Side-chain changes in a minibinder against a Cloacibacterium NIL domain-containing protein

The target was a NIL domain-containing protein from Cloacibacterium.

Target sequence: MKSVKPNLENLKETFPLVEIFLEGNITFKDLIDTIDYQYKVPYKLIKADVEYSGKNNYGNILLQLQGEEEINETAFQFFRKNKIKTVIKGYE

Starting binder sequence: MSEEELLRKVLIKIATLDEILEFLEEAGAPEKLIRKAELKIKPMFLYALQIMGEDWTEMSDEEIKRRFKEVLKIAKKALEEEEAANQ

Computed backbone of the complex, before any changes:
Amino acid sequence: MKSVKPNLENLKETFPLVEIFLEGNITFKDLIDTIDYQYKVPYKLIKADVEYSGKNNYGNILLQLQGEEEINETAFQFFRKNKIKTVIKGYE
Amino acid sequence: MSEEELLRKVLIKIATLDEILEFLEEAGAPEKLIRKAELKIKPMFLYALQIMGEDWTEMSDEEIKRRFKEVLKIAKKALEEEEAANQ
């Protein structure tokens, strides 16, 4: 009759692993300042491969977003609204 | 694993989380818990779009909402097929 109780294991914390591409539209500093200071998203910087050409930054950054879902959502909205190329690599 | 296998796993996860969300809504769970479930679904949905070759960073809010409904239908079918295969 009623549905079986759902397996709440699926609501356990997992943290998105995201690769962010710097293509000259945002600097590494502005990206980190926004995430860290403006939105206060807890994160772990896994890898950064960034080259500077004048005032522009080019390369990729691998971050793990360690916030609660609502906090991490602010980062995803920031990436999307500012057309910052982002690729989700998985969840850990 | 192959891209198709990964997409299938992600779609099944989306549908599974949606079942949890529906259960929580029917049970009258606290709004904070319902929102948590909703916000777990969203990044998995974005991941599914990526696997399908779509760039969610280029999509408007309206495009995101439209694609979510379409992907959720696909995800629910994948979960139904998975459950049938396990009988």

All structures and outcomes here were predicted by computation, and none was measured in an experiment.

The first mutant had leucine in place of Pro43, in the binder's second helix. The proline had rested against target Phe76 and Tyr91, with a backbone hydrogen bond to the latter. Predicted affinity rose sharply, and this mutant became the parent, the design on which further changes were made. Leu43 lay against target Pro16 and Phe76. Elsewhere, binder Leu33, Lys40 and Thr57 gained contacts, while binder Met44 lost a hydrogen bond. Leucine probably suited this nonpolar patch while also fitting a helix better than proline.

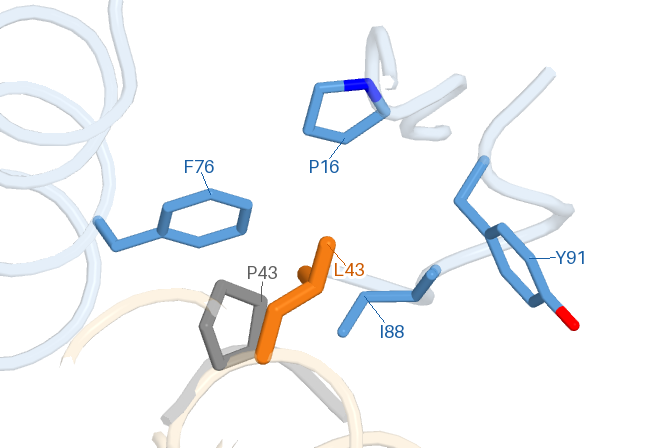
Leucine in place of binder Pro43, with the old side chain gray, the new one orange, and target Pro16, Phe76, Ile88 and Tyr91 blue. Here and below, any dashes link polar atoms that lie close in one sampled model; the text counts only contacts that most of the models share.

Lysine was then tried in place of the binder's Leu43, which had touched target Pro16 and Phe76. The mutant underperformed the parent in silico, so leucine stayed. Lys43 reached target Phe76 and Tyr91 and formed a salt bridge with Glu69, against which binder Lys36 no longer packed. The bridge probably did not repay the cost of bringing a charge into nonpolar surroundings.

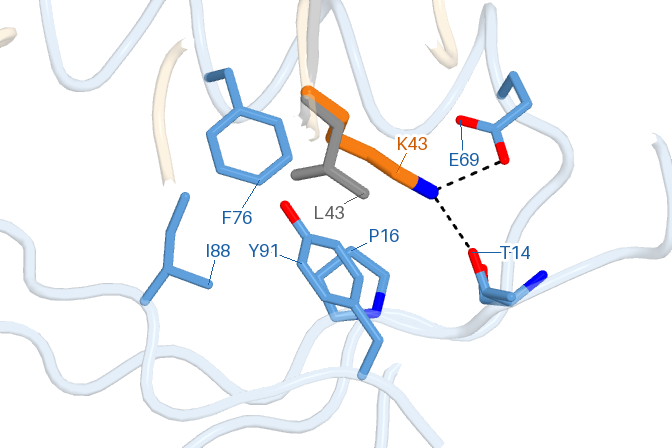
Lysine in place of binder Leu43, near target Pro16, Glu69, Phe76 and Tyr91.

In the binder's first helix, isoleucine went in place of Phe23, whose ring had leaned on target Pro6. Predicted affinity held steady, and the parent was kept. Isoleucine met the same proline, suggesting that this contact did not need an aromatic ring.

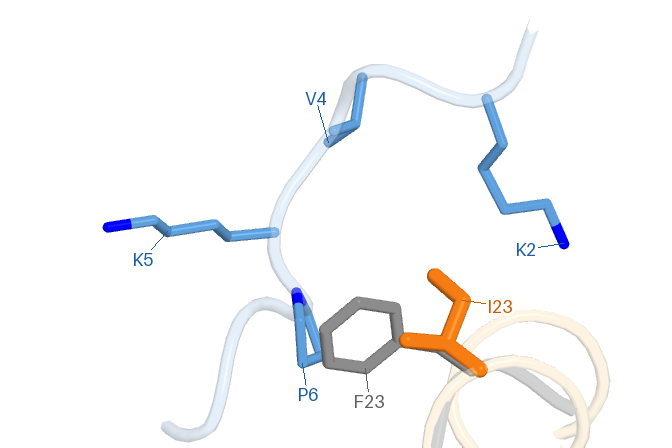
Isoleucine in place of binder Phe23, near target Val4, Lys5 and Pro6.

Another mutant carried glutamine in place of Asp55, a binder loop residue that had only grazed target Lys85. It ran level with the parent in silico and was set aside. Glutamine made equally little contact, so the aspartate's negative charge had apparently gained little from the nearby lysine.

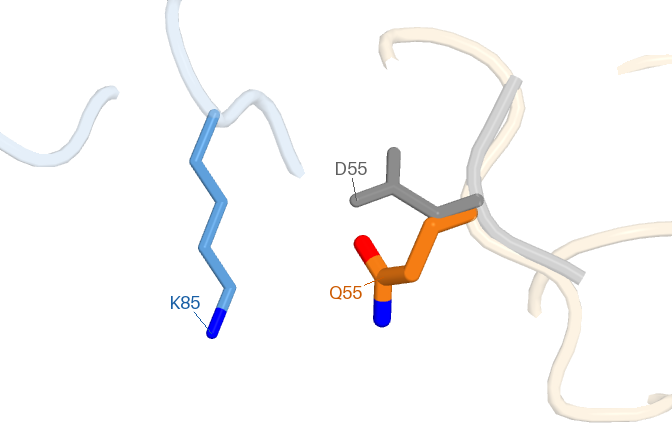
Glutamine in place of binder Asp55, near target Lys85.

Further along that loop came glutamine in place of Met59, whose backbone had hydrogen-bonded to target Arg80. Predicted affinity was essentially unchanged, and methionine remained. The hydrogen bond survived, as was reasonable for an interaction made by the main chain.

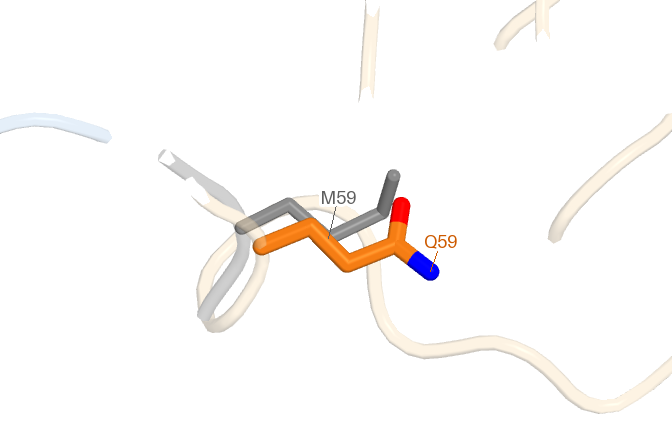
Glutamine in place of binder Met59, with no target residue close enough to be drawn.

Serine was put in place of Ala37, which sat in the binder's second helix, just brushing target Leu11. The mutant roughly matched the parent in silico and was not carried forward. Ser37 was just as peripheral. Binder Leu33 lost its contact with target Leu11, and binder Arg35 its salt bridge with target Glu70, which suggested that neither was essential.

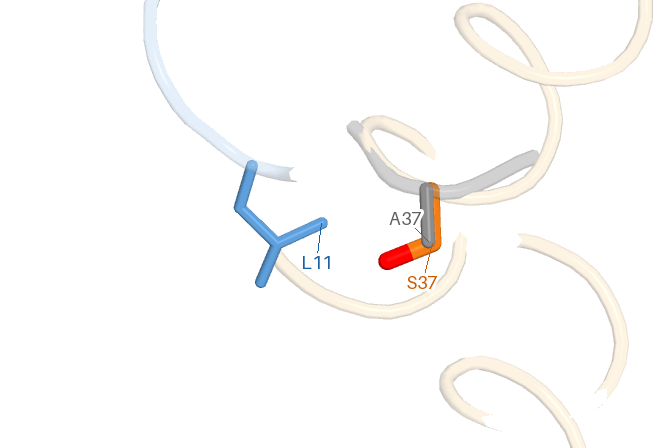
Serine in place of binder Ala37, near target Leu11.

The same helix next received serine in place of Lys42, which had lain against target Glu73 and formed a salt bridge with it. Predicted affinity hardly moved, and the parent stood. Serine made no lasting contact with the target. The bridge had probably been worth little, as often happens when water can satisfy both charges about as well as they satisfy each other.

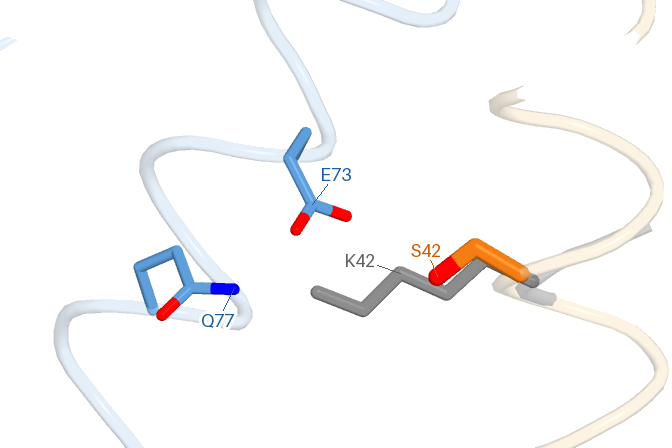
Serine in place of binder Lys42, near target Glu73 and Gln77.

Tyrosine was tested in place of binder Leu43, the neighbor of target Pro16 and Phe76. Predicted affinity fell steeply, and the change was dropped. Tyr43 hydrogen-bonded to target Glu73 and touched Glu73, Phe76 and Tyr91, but not Pro16, while binder Thr57 parted from target Ile84. The large ring with its polar tip may have fitted poorly in a space suited to a smaller aliphatic group, despite the added hydrogen bonds.

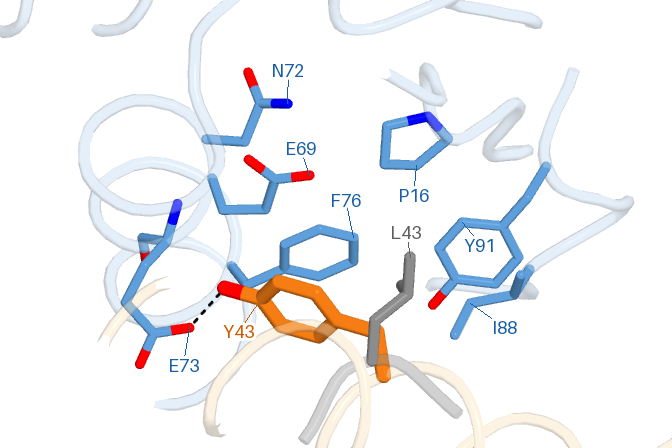
Tyrosine in place of binder Leu43, near target Pro16, Glu73, Phe76 and Tyr91.

One helical turn along, arginine went in place of binder Leu46, which had scarcely reached target Ile88. This mutant outperformed the parent in silico and succeeded it. Arg46 formed a salt bridge with target Glu73 and lay against Phe76 and Ile88. Binder Leu43 also reached target Ile88, although binder Arg35 lost its bridge to target Glu70. Arginine seemed to suit this mixed surface, with a long stem to cover nonpolar residues and a charged tip for the acid beside them.

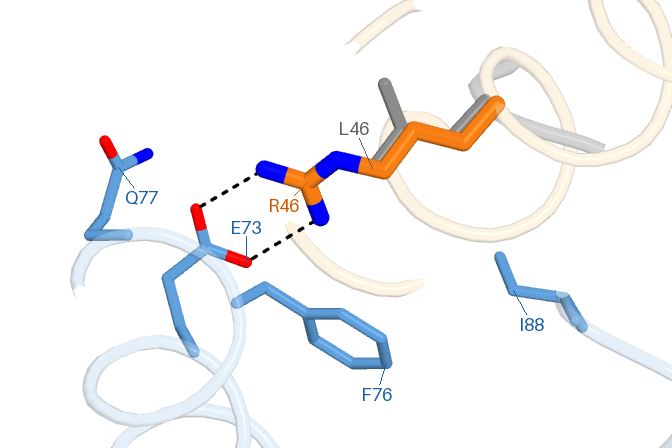
Arginine in place of binder Leu46, near target Glu73, Phe76 and Ile88.

On the parent now carrying Leu43 and Arg46, lysine was put in place of Ile20, a first-helix residue that had nestled against target Asn10 and Leu11. Predicted affinity fell, and isoleucine was retained. Lysine found no stable partner. Binder Lys13 and Leu17 also lost their contacts with target Asn10, and binder Phe23 left target Pro6. The nonpolar isoleucine had probably helped hold this whole stretch of helix against the target.

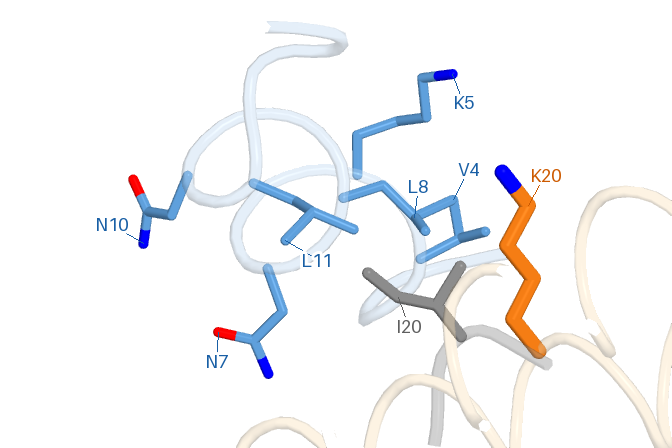
Lysine in place of binder Ile20, near target Asn7, Asn10 and Leu11.

The following mutant had tyrosine in place of binder Phe23, the ring beside target Pro6. It performed about as the parent did in silico and was not adopted. Tyrosine kept that contact and added one with target Val4. Together with the isoleucine result, this suggested a tolerant position where extra coverage brought little.

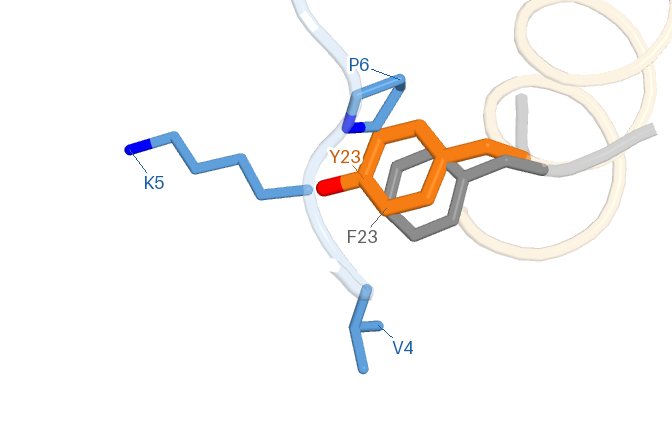
Tyrosine in place of binder Phe23, near target Val4, Lys5 and Pro6.

Back in the binder's loop, aspartate was tried in place of Met59, which had met target Arg80 through a backbone hydrogen bond. The mutant underperformed in silico and was discarded. That bond persisted, but binder Glu58 lost its salt bridge with target Lys83, and binder Lys40 its contact with target Asn10. Since glutamine had been tolerated, the loss of methionine was an unlikely cause. Another negative charge may have unsettled an already acidic loop.

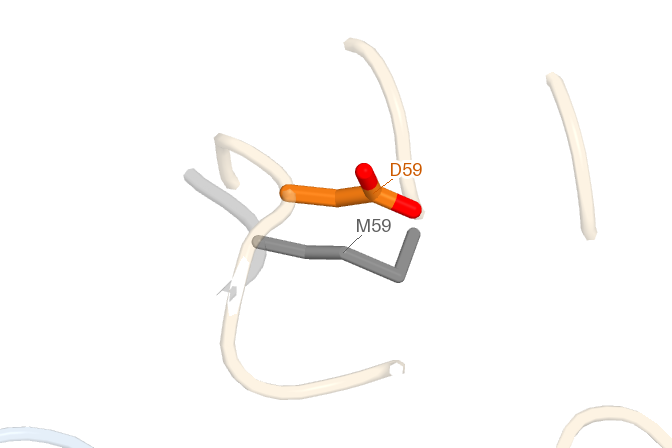
Aspartate in place of binder Met59, with no target residue close enough to be drawn.

Valine went in place of Leu24, which made only glancing contact with target Leu11 from the binder's first helix. There was no appreciable shift in predicted affinity, so the parent remained. The shorter valine had no consistent contact with the target, implying that this position contributed little.

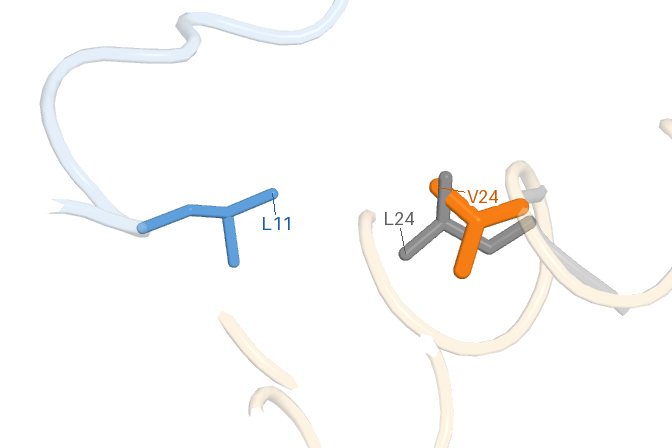
Valine in place of binder Leu24, near target Leu11.

Valine was also tried in place of binder Leu43, which in this parent touched target Pro16, Phe76 and Ile88. The two designs were comparable in silico, and leucine was kept. Of those partners, Val43 retained only Phe76. Across the variants here, the likely preference was for a modest aliphatic side chain against target Phe76, free of proline's backbone constraint. Reaching target Pro16 appeared dispensable, at least in this parent.

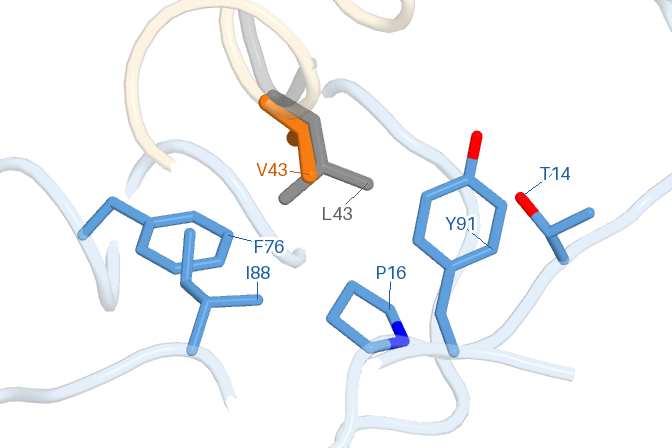
Valine in place of binder Leu43, near target Pro16, Phe76 and Ile88.

Next came glutamine in place of binder Arg46, which had paired with target Glu73 and covered Phe76 and Ile88. The mutant underperformed by a wide margin in silico, and arginine stayed. Gln46 held no steady contact with the target, and binder Leu43 lost touch with target Ile88. Shorter and uncharged, glutamine apparently replaced neither the salt bridge nor the packing, although this change could not show which mattered more.

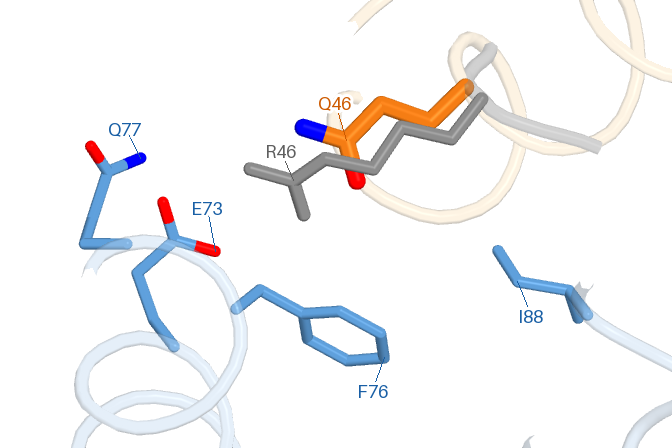
Glutamine in place of binder Arg46, near target Glu73, Phe76 and Ile88.

Lysine was then put in place of Leu39, in the binder's second helix, where leucine had sat against target Glu69, Glu70 and Glu73. A large fall in predicted affinity followed, and the parent was retained. Lys39 formed a salt bridge with target Glu70, but the packing disappeared and the binder shifted on the target. Binder Lys36 and Lys40 lost contacts with target Glu69, including the salt bridge from Lys40, while binder Leu43 and Tyr47 made new ones. Glutamates have nonpolar carbons beneath their charged ends, and leucine had probably seated the helix by resting on these.

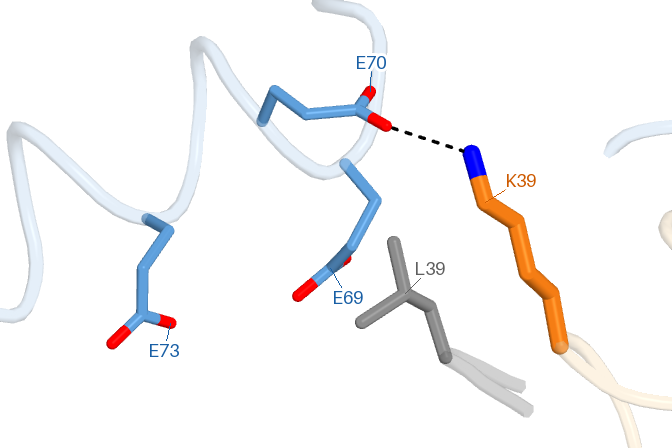
Lysine in place of binder Leu39, near target Glu69, Glu70 and Glu73.

Further along the helix, asparagine went in place of binder Gln50, which had touched Val87 and Ile88 on a target strand and hydrogen-bonded to the Ile88 backbone. Predicted affinity rose greatly, and the mutant became the parent. Asn50 kept the hydrogen bond and the Val87 contact but no longer packed against Ile88. Binder Tyr47 now lay against target Lys89 and hydrogen-bonded to its backbone, and binder Arg35 regained its bridge with target Glu70. Making the same bond with a shorter amide may have let the helix settle closer to the strand.

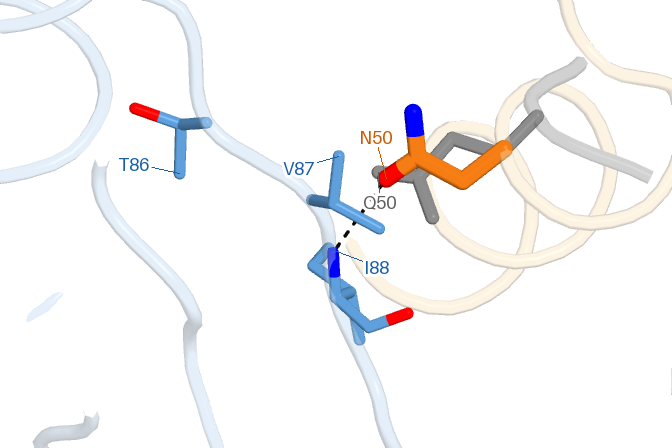
Asparagine in place of binder Gln50, near target Thr86, Val87 and Ile88.

That mutant was the best design overall and far outperformed the starting binder in silico. It carried leucine in place of Pro43, arginine in place of Leu46 and asparagine in place of Gln50.

Final binder sequence: MSEEELLRKVLIKIATLDEILEFLEEAGAPEKLIRKAELKIKLMFRYALNIMGEDWTEMSDEEIKRRFKEVLKIAKKALEEEEAANQ

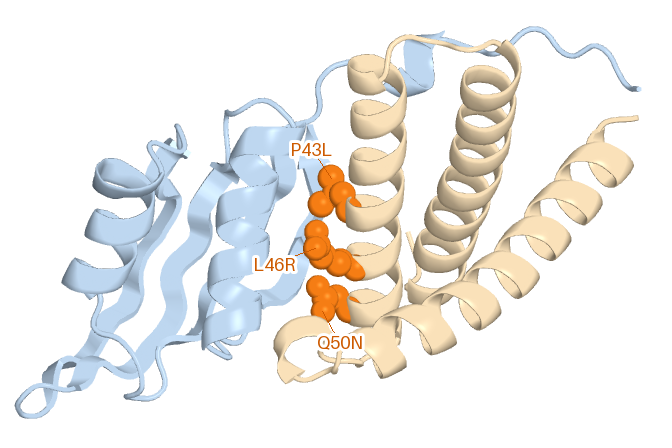
The final complex, with the target pale blue, the binder pale orange and the side chains that differ from the start shown as orange spheres.

Against this target, the predictions favored an interface carried chiefly by the binder's second helix. They preferred leucine at 39 against target Glu69, Glu70 and Glu73, leucine or valine at 43 against target Phe76, arginine at 46 spanning target Glu73, Phe76 and Ile88, and the short amide of asparagine at 50 for the target's Ile88 backbone. In the first helix they favored nonpolar isoleucine at 20 beside target Asn10 and Leu11. Binder Lys36, Lys40, Tyr47 and Trp56 also lay in the modelled interface, but their requirements went untested, while binder positions 23, 24, 37, 42 and 55 tolerated the changes tried.

The predictions disfavored lysine at binder positions 20, 39 and 43, even where it gained a salt bridge, along with proline or tyrosine at 43, glutamine at 46 and aspartate at 59. Added positive charge was favored where it came with more packing, and disfavored where it displaced a well-seated nonpolar side chain.